Fitting a helical minibinder to a phosphohexomutase domain protein

How can a helix lie across a surface that is oily in one place and charged in the next? Nonpolar side chains gain by hiding from water, while charged groups pay for being covered unless they find a partner. That is the problem posed by our target, an alpha-D-phosphohexomutase C-terminal domain-containing protein from Gammaproteobacteria. Its site joins largely hydrophobic helices to strands and loops rich in acids and arginines.

The target sequence is MIPWLLVAGIMSSSGKPLSELVNDRMKLFPCSGEINRKLTDPRGALEVIREHYSADALCVDETDGLSFEFTDWRFNLRMSNTEPVIRLNVESRGDPALMTKQTDEILALLKDQ

Our starting binder, 75 residues long, is SLESMARYYEIRAEFALARIGRAYIKYMKVAARGDSPENRKEKRRIMRRLRRLIRQYRKNKRMFEMYERLIAAAA

Predicted structure:
């Protein structure tokens, strides 16, 4: 099955272009964009984050770095394979302030590494 | 509970759909840059991510719908 046909079928209930429907969906889910930080110990930083958030997470997924999902927000934290850099992406459901607050909290935890 | 399980899968499906949308927009932006080896490689990476996200969306949506039917049956 062609992935874009599935996206179109999921989002289309009118004659609107697919790109417009996708953009409308993205407005409902504010995101931080990709944030990069150089750290002395990126692997240690991942474990600090895992320990801090594990008790409250609805879902943890390690297929692509470390992903935690909560009721109204999620984040993904990945290591670079070539540099001591960690990459963070945070997003929320309809709440830009929540996304920003959680981004700041995660960055504060990473700063101690 | 049935309601908490339905909520769980609903949330996962909603996030997966938002991620699909962002990945699709990125694919279209890379495609608009022209046809270079670097752009073709990036498009392939994004397409693999889209396929994975669509599988996740479909699984979670199906589970959500199952729990919604169980809730309706129990009402």
């Amino acid at each position: 099955m062609i992935p874009w046909l599935l996206v179109a079928g999921i989002m289309s209930s009118s004659g609107k272009p697919l790109s417009e429907l996708v953009n409308d969906r993205m407005k409902l889910f504010p995101c931080s964009g990709e944030i990069n930080r150089k750290l002395t110990d990126p692997r240690g930083a991942l474990e600090v984050i895992r320990e801090h958030y594990s008790a409250d997470a609805l879902c943890v997924d390690e297929t692509d770095g470390l992903s935690f999902e909560f009721t109204d927000w999620r984040f993904n934290l990945r290591m670079s394979n070539t540099e001591p850099v960690i990459r963070l992406n945070v997003e929320s459901r309809g709440d830009p302030a929540l996304m920003t607050k959680q981004t700041d909290e995660i960055l504060a935890l990473l700063k101690d590494q | 509970s049935l309601e908490s399980m339905a909520r769980y899968y609903e949330i996962r499906a909603e996030f997966a759909l938002a991620r699909i949308g962002r990945a699709y927009i990125k694919y279209m932006k890379v495609a608009a840059r022209g046809d270079s080896p670097e752009n073709r490689k990036e498009k392939r990476r994004i397409m693999r991510r889209l396929r994975r996200l669509i599988r996740q969306y479909r699984k979670n949506k199906r589970m959500f719908e199952m729990y919604e039917r169980l809730i309706a049956a129990a009402a």

Every structure and outcome here is a model's prediction, and experiments might show different effects on binding. The binder's first helix makes most of the contacts, with help from its second. Each step modifies the best design so far, which we call the reference, and is judged against it.

We begin with A18→S, which outperforms the starting design in silico. The alanine, on the first helix, rests against the target's F29. Serine keeps that contact and adds a hydrogen bond to the target's E91. A hydroxyl probably suits this spot because it offers the carboxylate a partner while adding little bulk. S18 enters the reference.

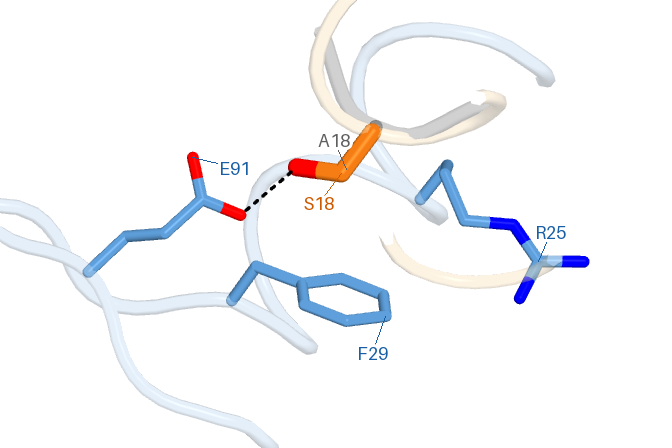
A18→S beside target R25, F29 and E91, with the old side chain gray, the new one orange and target residues blue. The close-ups each come from a single predicted structure, whose polar contacts are dashed; some don't hold up in repeat predictions, and the text doesn't count them.

The next step pairs I11→V with F15→L, and it underperforms badly in silico. In the reference, binder I11 touches target T71, while binder F15 nestles among target F29, E69, W73, R74, E91 and R93. The variant has no reliable placement on the target. Both substitutions remove packing surface, and we cannot separate their effects.

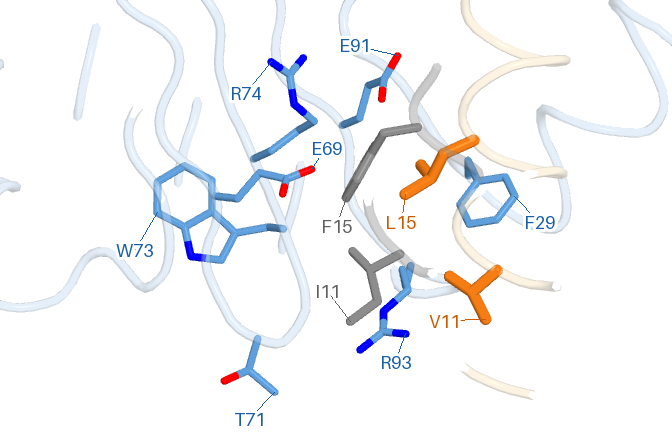
F15→L and I11→V with target F29, E69, T71, W73, R74, E91 and R93.

With G21→L and M47→L, the design again falls far below the reference in silico. The glycine only grazes target V22 and M26, and the methionine, on the second helix, lies against target M1 and P3. No dependable complex emerges. Leucine may crowd the space over the glycine, or fit less well than the flexible methionine.

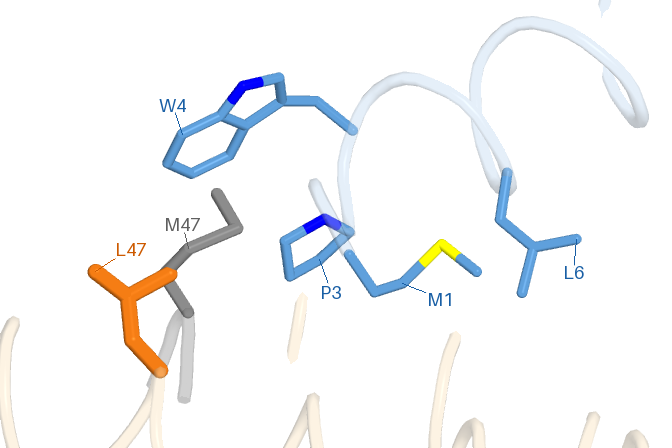
M47→L near target M1, P3, W4 and L6.

Combining F15→A with I20→V also underperforms by a wide margin in silico. Alanine removes the whole ring from binder position 15, and valine shortens the side chain that meets target V7. The binding mode becomes uncertain. Losing the ring is the larger chemical change, though this pair cannot establish it as the cause.

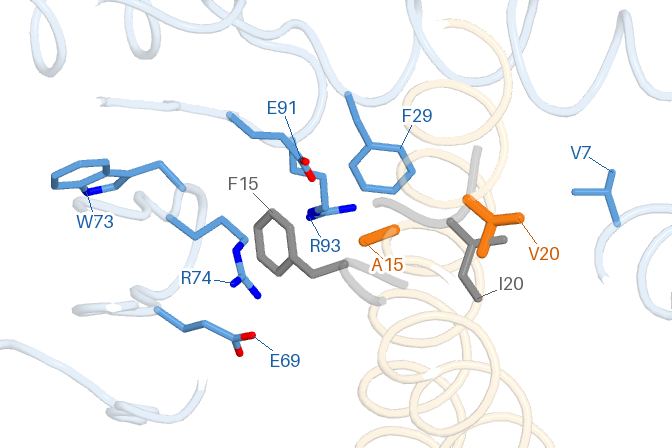
F15→A and I20→V with target V7, F29, E69, W73, R74, E91 and R93.

Now take Y8→D and F15→E, which together perform about level with the reference in silico. The binder shifts, and position 8 lets go of target L58. The new glutamate touches target F29 and forms a salt bridge with R93, although it sits near the like charge of E69. Binder E14 also pairs with target R25. Charge pairing may compensate for lost packing, but with no net gain the reference stays.

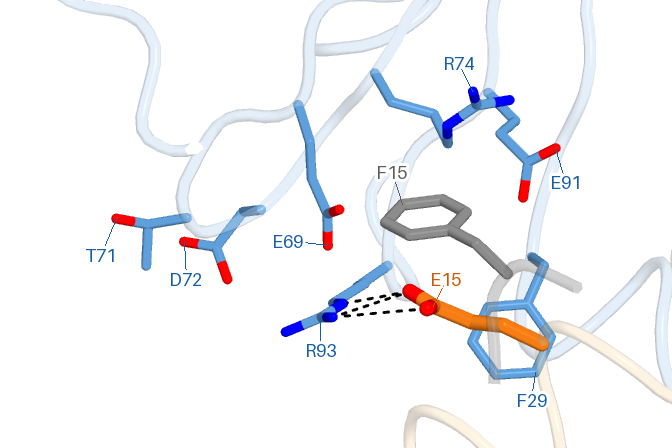
F15→E among target F29, E69, T71, D72, R74, E91 and R93.

R19→Q together with G21→A outperforms the reference in silico. Binder R19 sits against target R74, positive beside positive, whereas the neutral glutamine keeps the contact and makes a hydrogen bond. Alanine, which favors a helix more than glycine does, lightly brushes target M11, V22, R25 and M26. Relieved repulsion and a steadier helix could both contribute, and we carry both substitutions forward.

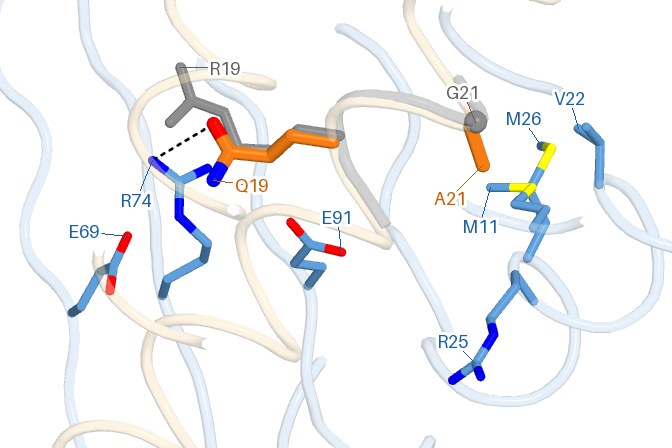
R19→Q and G21→A with target M11, V22, R25, M26, E69, R74 and E91.

The step combining R7→F, Y24→L and R52→L underperforms in silico. Phenylalanine removes a positive charge near target R93 and touches T71, which looks helpful. But where binder Y24 spans target W4, V7, L18 and V22, leucine reaches only P3 and V7. Position 52 also gives up target T63. Those losses may outweigh the relief.

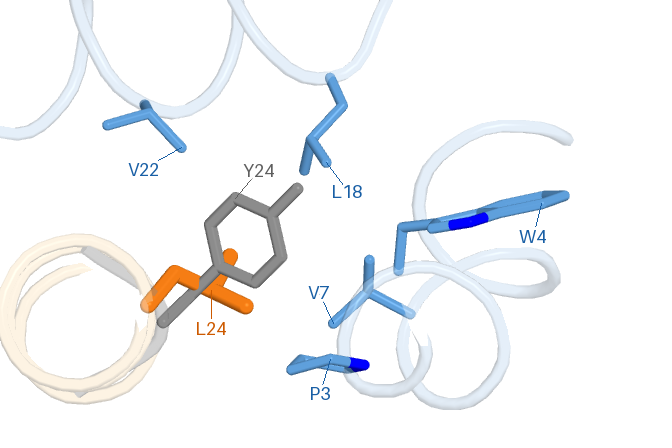
Y24→L against target P3, W4, V7, L18 and V22.

A large drop in silico follows R12→E, R52→F and I54→T. Binder R12 normally touches target C59 and forms a salt bridge with E69, so glutamate would set acid against acid. Threonine puts a polar group where I54 meets target L6 and I10, and R52's contact with target T63 is at stake too. The variant finds no convincing position, leaving these explanations tentative.

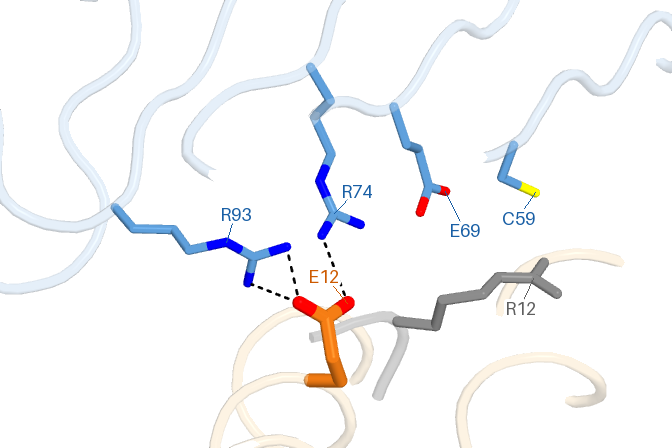
R12→E near target C59, E69, R74 and R93.

Next come I20→V and K59→F, and this pair outperforms the reference in silico. The isoleucine touches target V7, while the smaller valine meets both V7 and I10. Binder position 59 has no lasting target contact with either side chain, so any effect there is presumably indirect. Both are kept. Valine evidently can work here, which points more suspicion at F15→A in their earlier pairing.

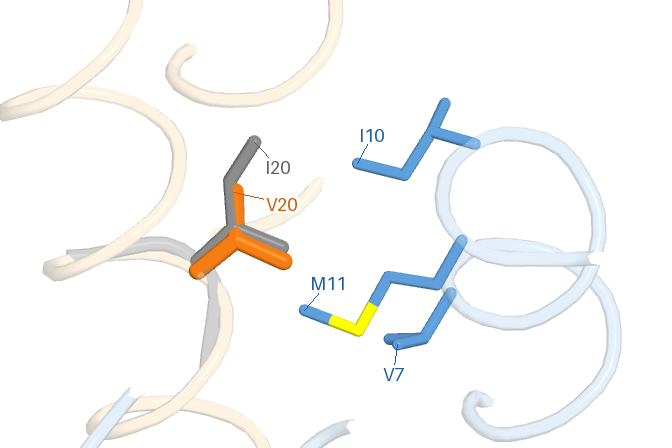
I20→V beside target V7, I10 and M11.

Making Y27→L and R52→L gives a design that underperforms in silico. Leucine at 27 still touches target P3, as tyrosine does, but binder Y24 loses its own contact with that proline. Leucine at 52 again leaves target T63. R52→L has now appeared in two setbacks, though never alone.

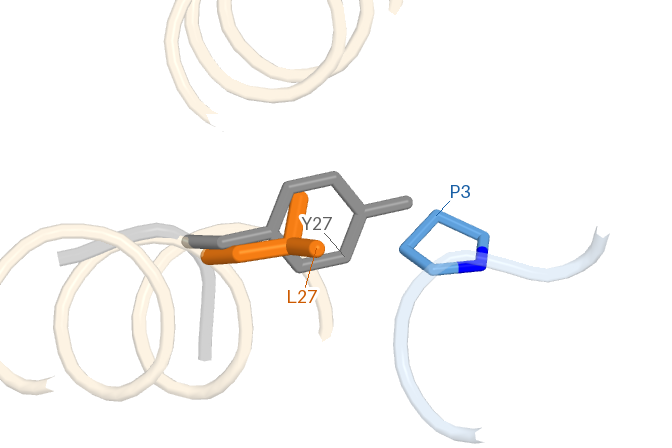
Y27→L next to target P3.

On its own, A21→M underperforms the reference in silico. The alanine sits against target M26, while methionine reaches V7, M11, V22 and R25. Meanwhile binder V20 loses target V7, and binder I11 loses target L58. The longer side chain seems to win its contacts by disturbing how the rest of the helix sits.

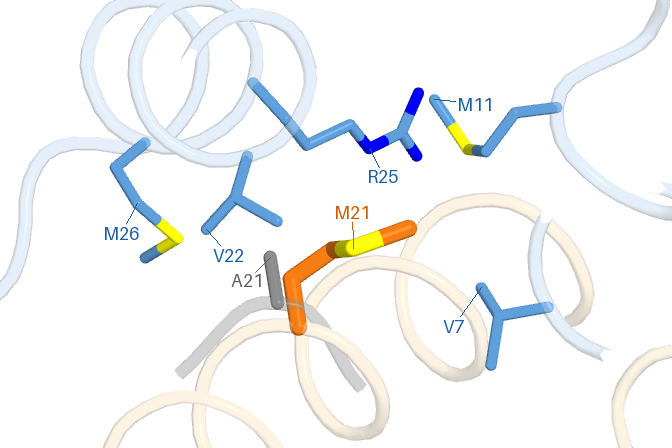
A21→M among target V7, M11, V22, R25 and M26.

F15→L returns, this time with M47→A, and underperforms severely in silico. The substitutions remove the ring beside target F29 and W73 and most of the side chain facing target M1 and P3. As with the earlier F15→L variant, no trustworthy arrangement results. Leucine may be a poor stand-in for the flat ring, although it has company in both tests.

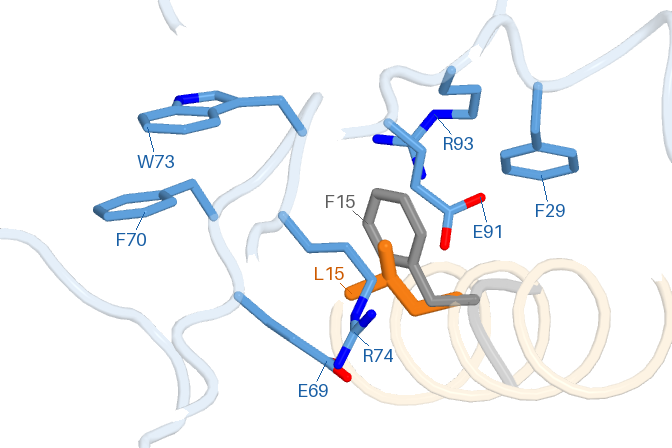
F15→L, with the variant laid onto the earlier design's pose, near target F29, E69, F70, W73, R74, E91 and R93.

In silico, the trio Y8→K, Y24→A and R45→S trails far behind the reference. Serine would remove a positive charge near target R78. However, the step also sacrifices the tyrosine on target L58 and the one spread across target P3, W4, V7, L18 and V22. The complex is left ill defined, plausibly because so much hydrophobic contact goes at once.

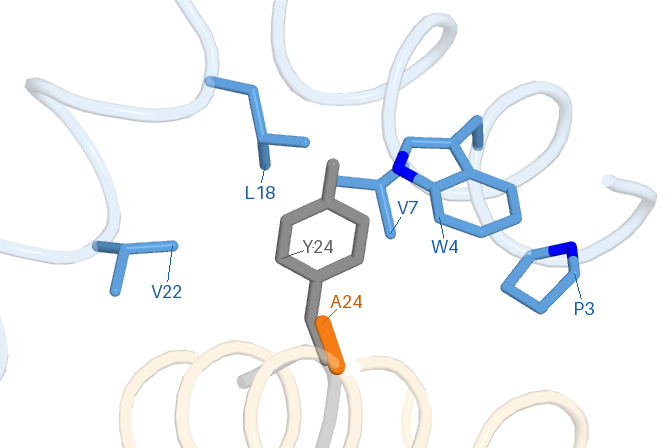
Y24→A with target P3, W4, V7, L18 and V22.

R12→N with Y27→F likewise underperforms sharply in silico. Asparagine is shorter and neutral, and cannot reproduce the arginine's salt bridge to target E69. Phenylalanine merely removes a hydroxyl from the residue on target P3. With no secure placement to inspect, we can only suspect the salt bridge, noting that R12→E also came with a steep drop.

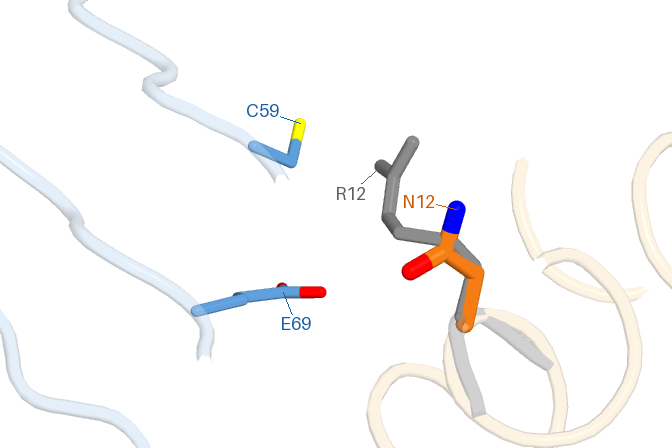
R12→N, with the variant laid onto the earlier design's pose, beside target C59 and E69.

The single substitution A21→F greatly underperforms in silico. In place of alanine's contact with target M26, the ring reaches target I10, L18, L21 and R25. Binder I11, L17 and V20 lose their respective target partners L58, M11 and V7. From alanine to methionine to phenylalanine, the outcome worsens with bulk, suggesting that the helix needs to lie close here.

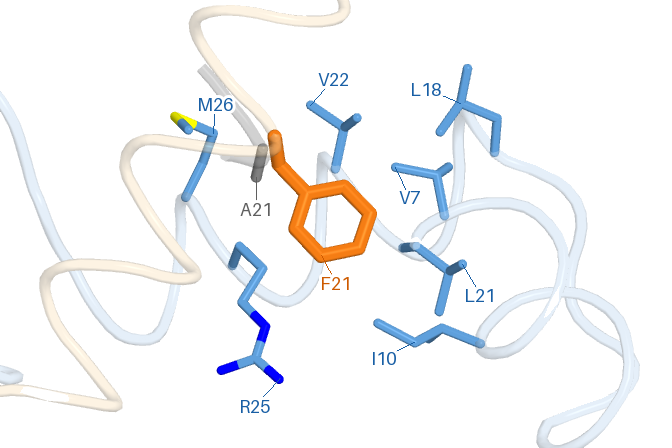
A21→F among target V7, I10, L18, L21, V22, R25 and M26.

When we make F15→W and V20→Y, the design underperforms heavily in silico. Tryptophan keeps phenylalanine's contacts, adds others and hydrogen-bonds to the backbone of target F70. Tyrosine hydrogen-bonds to the backbone of target P3 and W4. Yet target I10 loses binder L17 and position 20, and target P3 loses binder Y24 and Y27. The larger rings may displace their neighbors, so new bonds are no guarantee of a better fit.

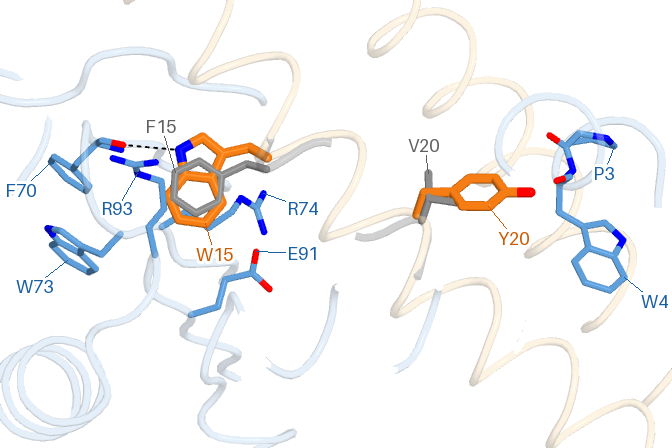
F15→W and V20→Y with target P3, W4, F70, W73, R74, E91 and R93.

Y9→H, I25→V and N39→D together outperform the reference in silico. Binder positions 9 and 39 make no persistent target contact before or after. At 25, isoleucine's contact with target V22 gives way to valine's with M26, and binder R22 gains a hydrogen bond to that methionine's backbone. Binder R58 also meets target I10. The smaller side chain may let the helix settle, but the credit is shared and all three are kept.

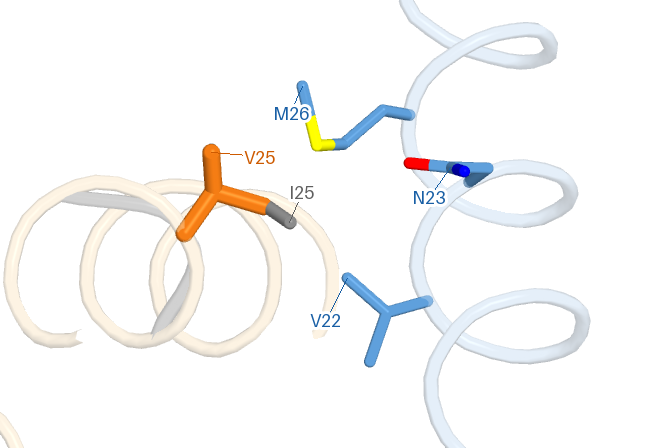
I25→V beside target V22, N23 and M26.

With Y8→K, V20→A and M28→Q, the design underperforms markedly in silico. Lysine scarcely reaches target L58, where tyrosine rests firmly. Alanine loses valine's hold on target V7 and I10, and glutamine loses methionine's contact with target P3. Thinning the hydrophobic contact in several places is the likely cost, and the reference stands.

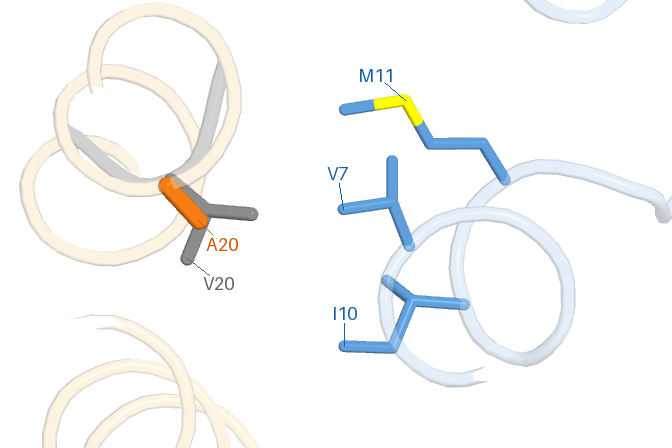
V20→A near target V7, I10 and M11.

The best design overall therefore carries Y9→H, A18→S, R19→Q, I20→V, G21→A, I25→V, N39→D and K59→F. It far outperforms the start in silico, and its interface is predicted with confidence.

Its sequence is SLESMARYHEIRAEFALSQVARAYVKYMKVAARGDSPEDRKEKRRIMRRLRRLIRQYRFNKRMFEMYERLIAAAA

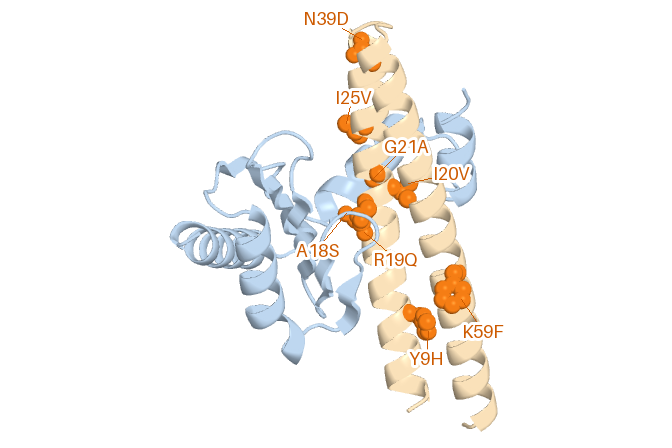
The whole final complex, with the target pale blue, the binder pale orange and side chains that differ from the start as orange spheres.

So what does this target want? Over its hydrophobic helices, the predictions favor nonpolar side chains of well-matched size: valine at binder positions 20 and 25, a small alanine at 21, and a broad tyrosine at 24. Binder L17, Y27, M28, M47 and I54 complete the cover over the target's surface from M1 to M11.

Toward the strands, they favor a small hydrogen-bond donor at binder position 18 for target E91, a neutral amide at 19 for target R74, and arginine at 12 for target E69. Binder E14 pairs with target R93, and binder R22 holds the target backbone at M26 and F29. Phenylalanine remains the preferred choice at 15, although glutamate, together with Y8→D, performs comparably in a shifted pose.

The clearest thing to avoid is bulk at binder position 21. The predictions also discourage stripping several hydrophobic contacts at once, replacing R12, or enlarging positions 15 and 20 together, though these warnings come from combined substitutions. What they favor is a closely seated helix whose polar groups meet suitable partners.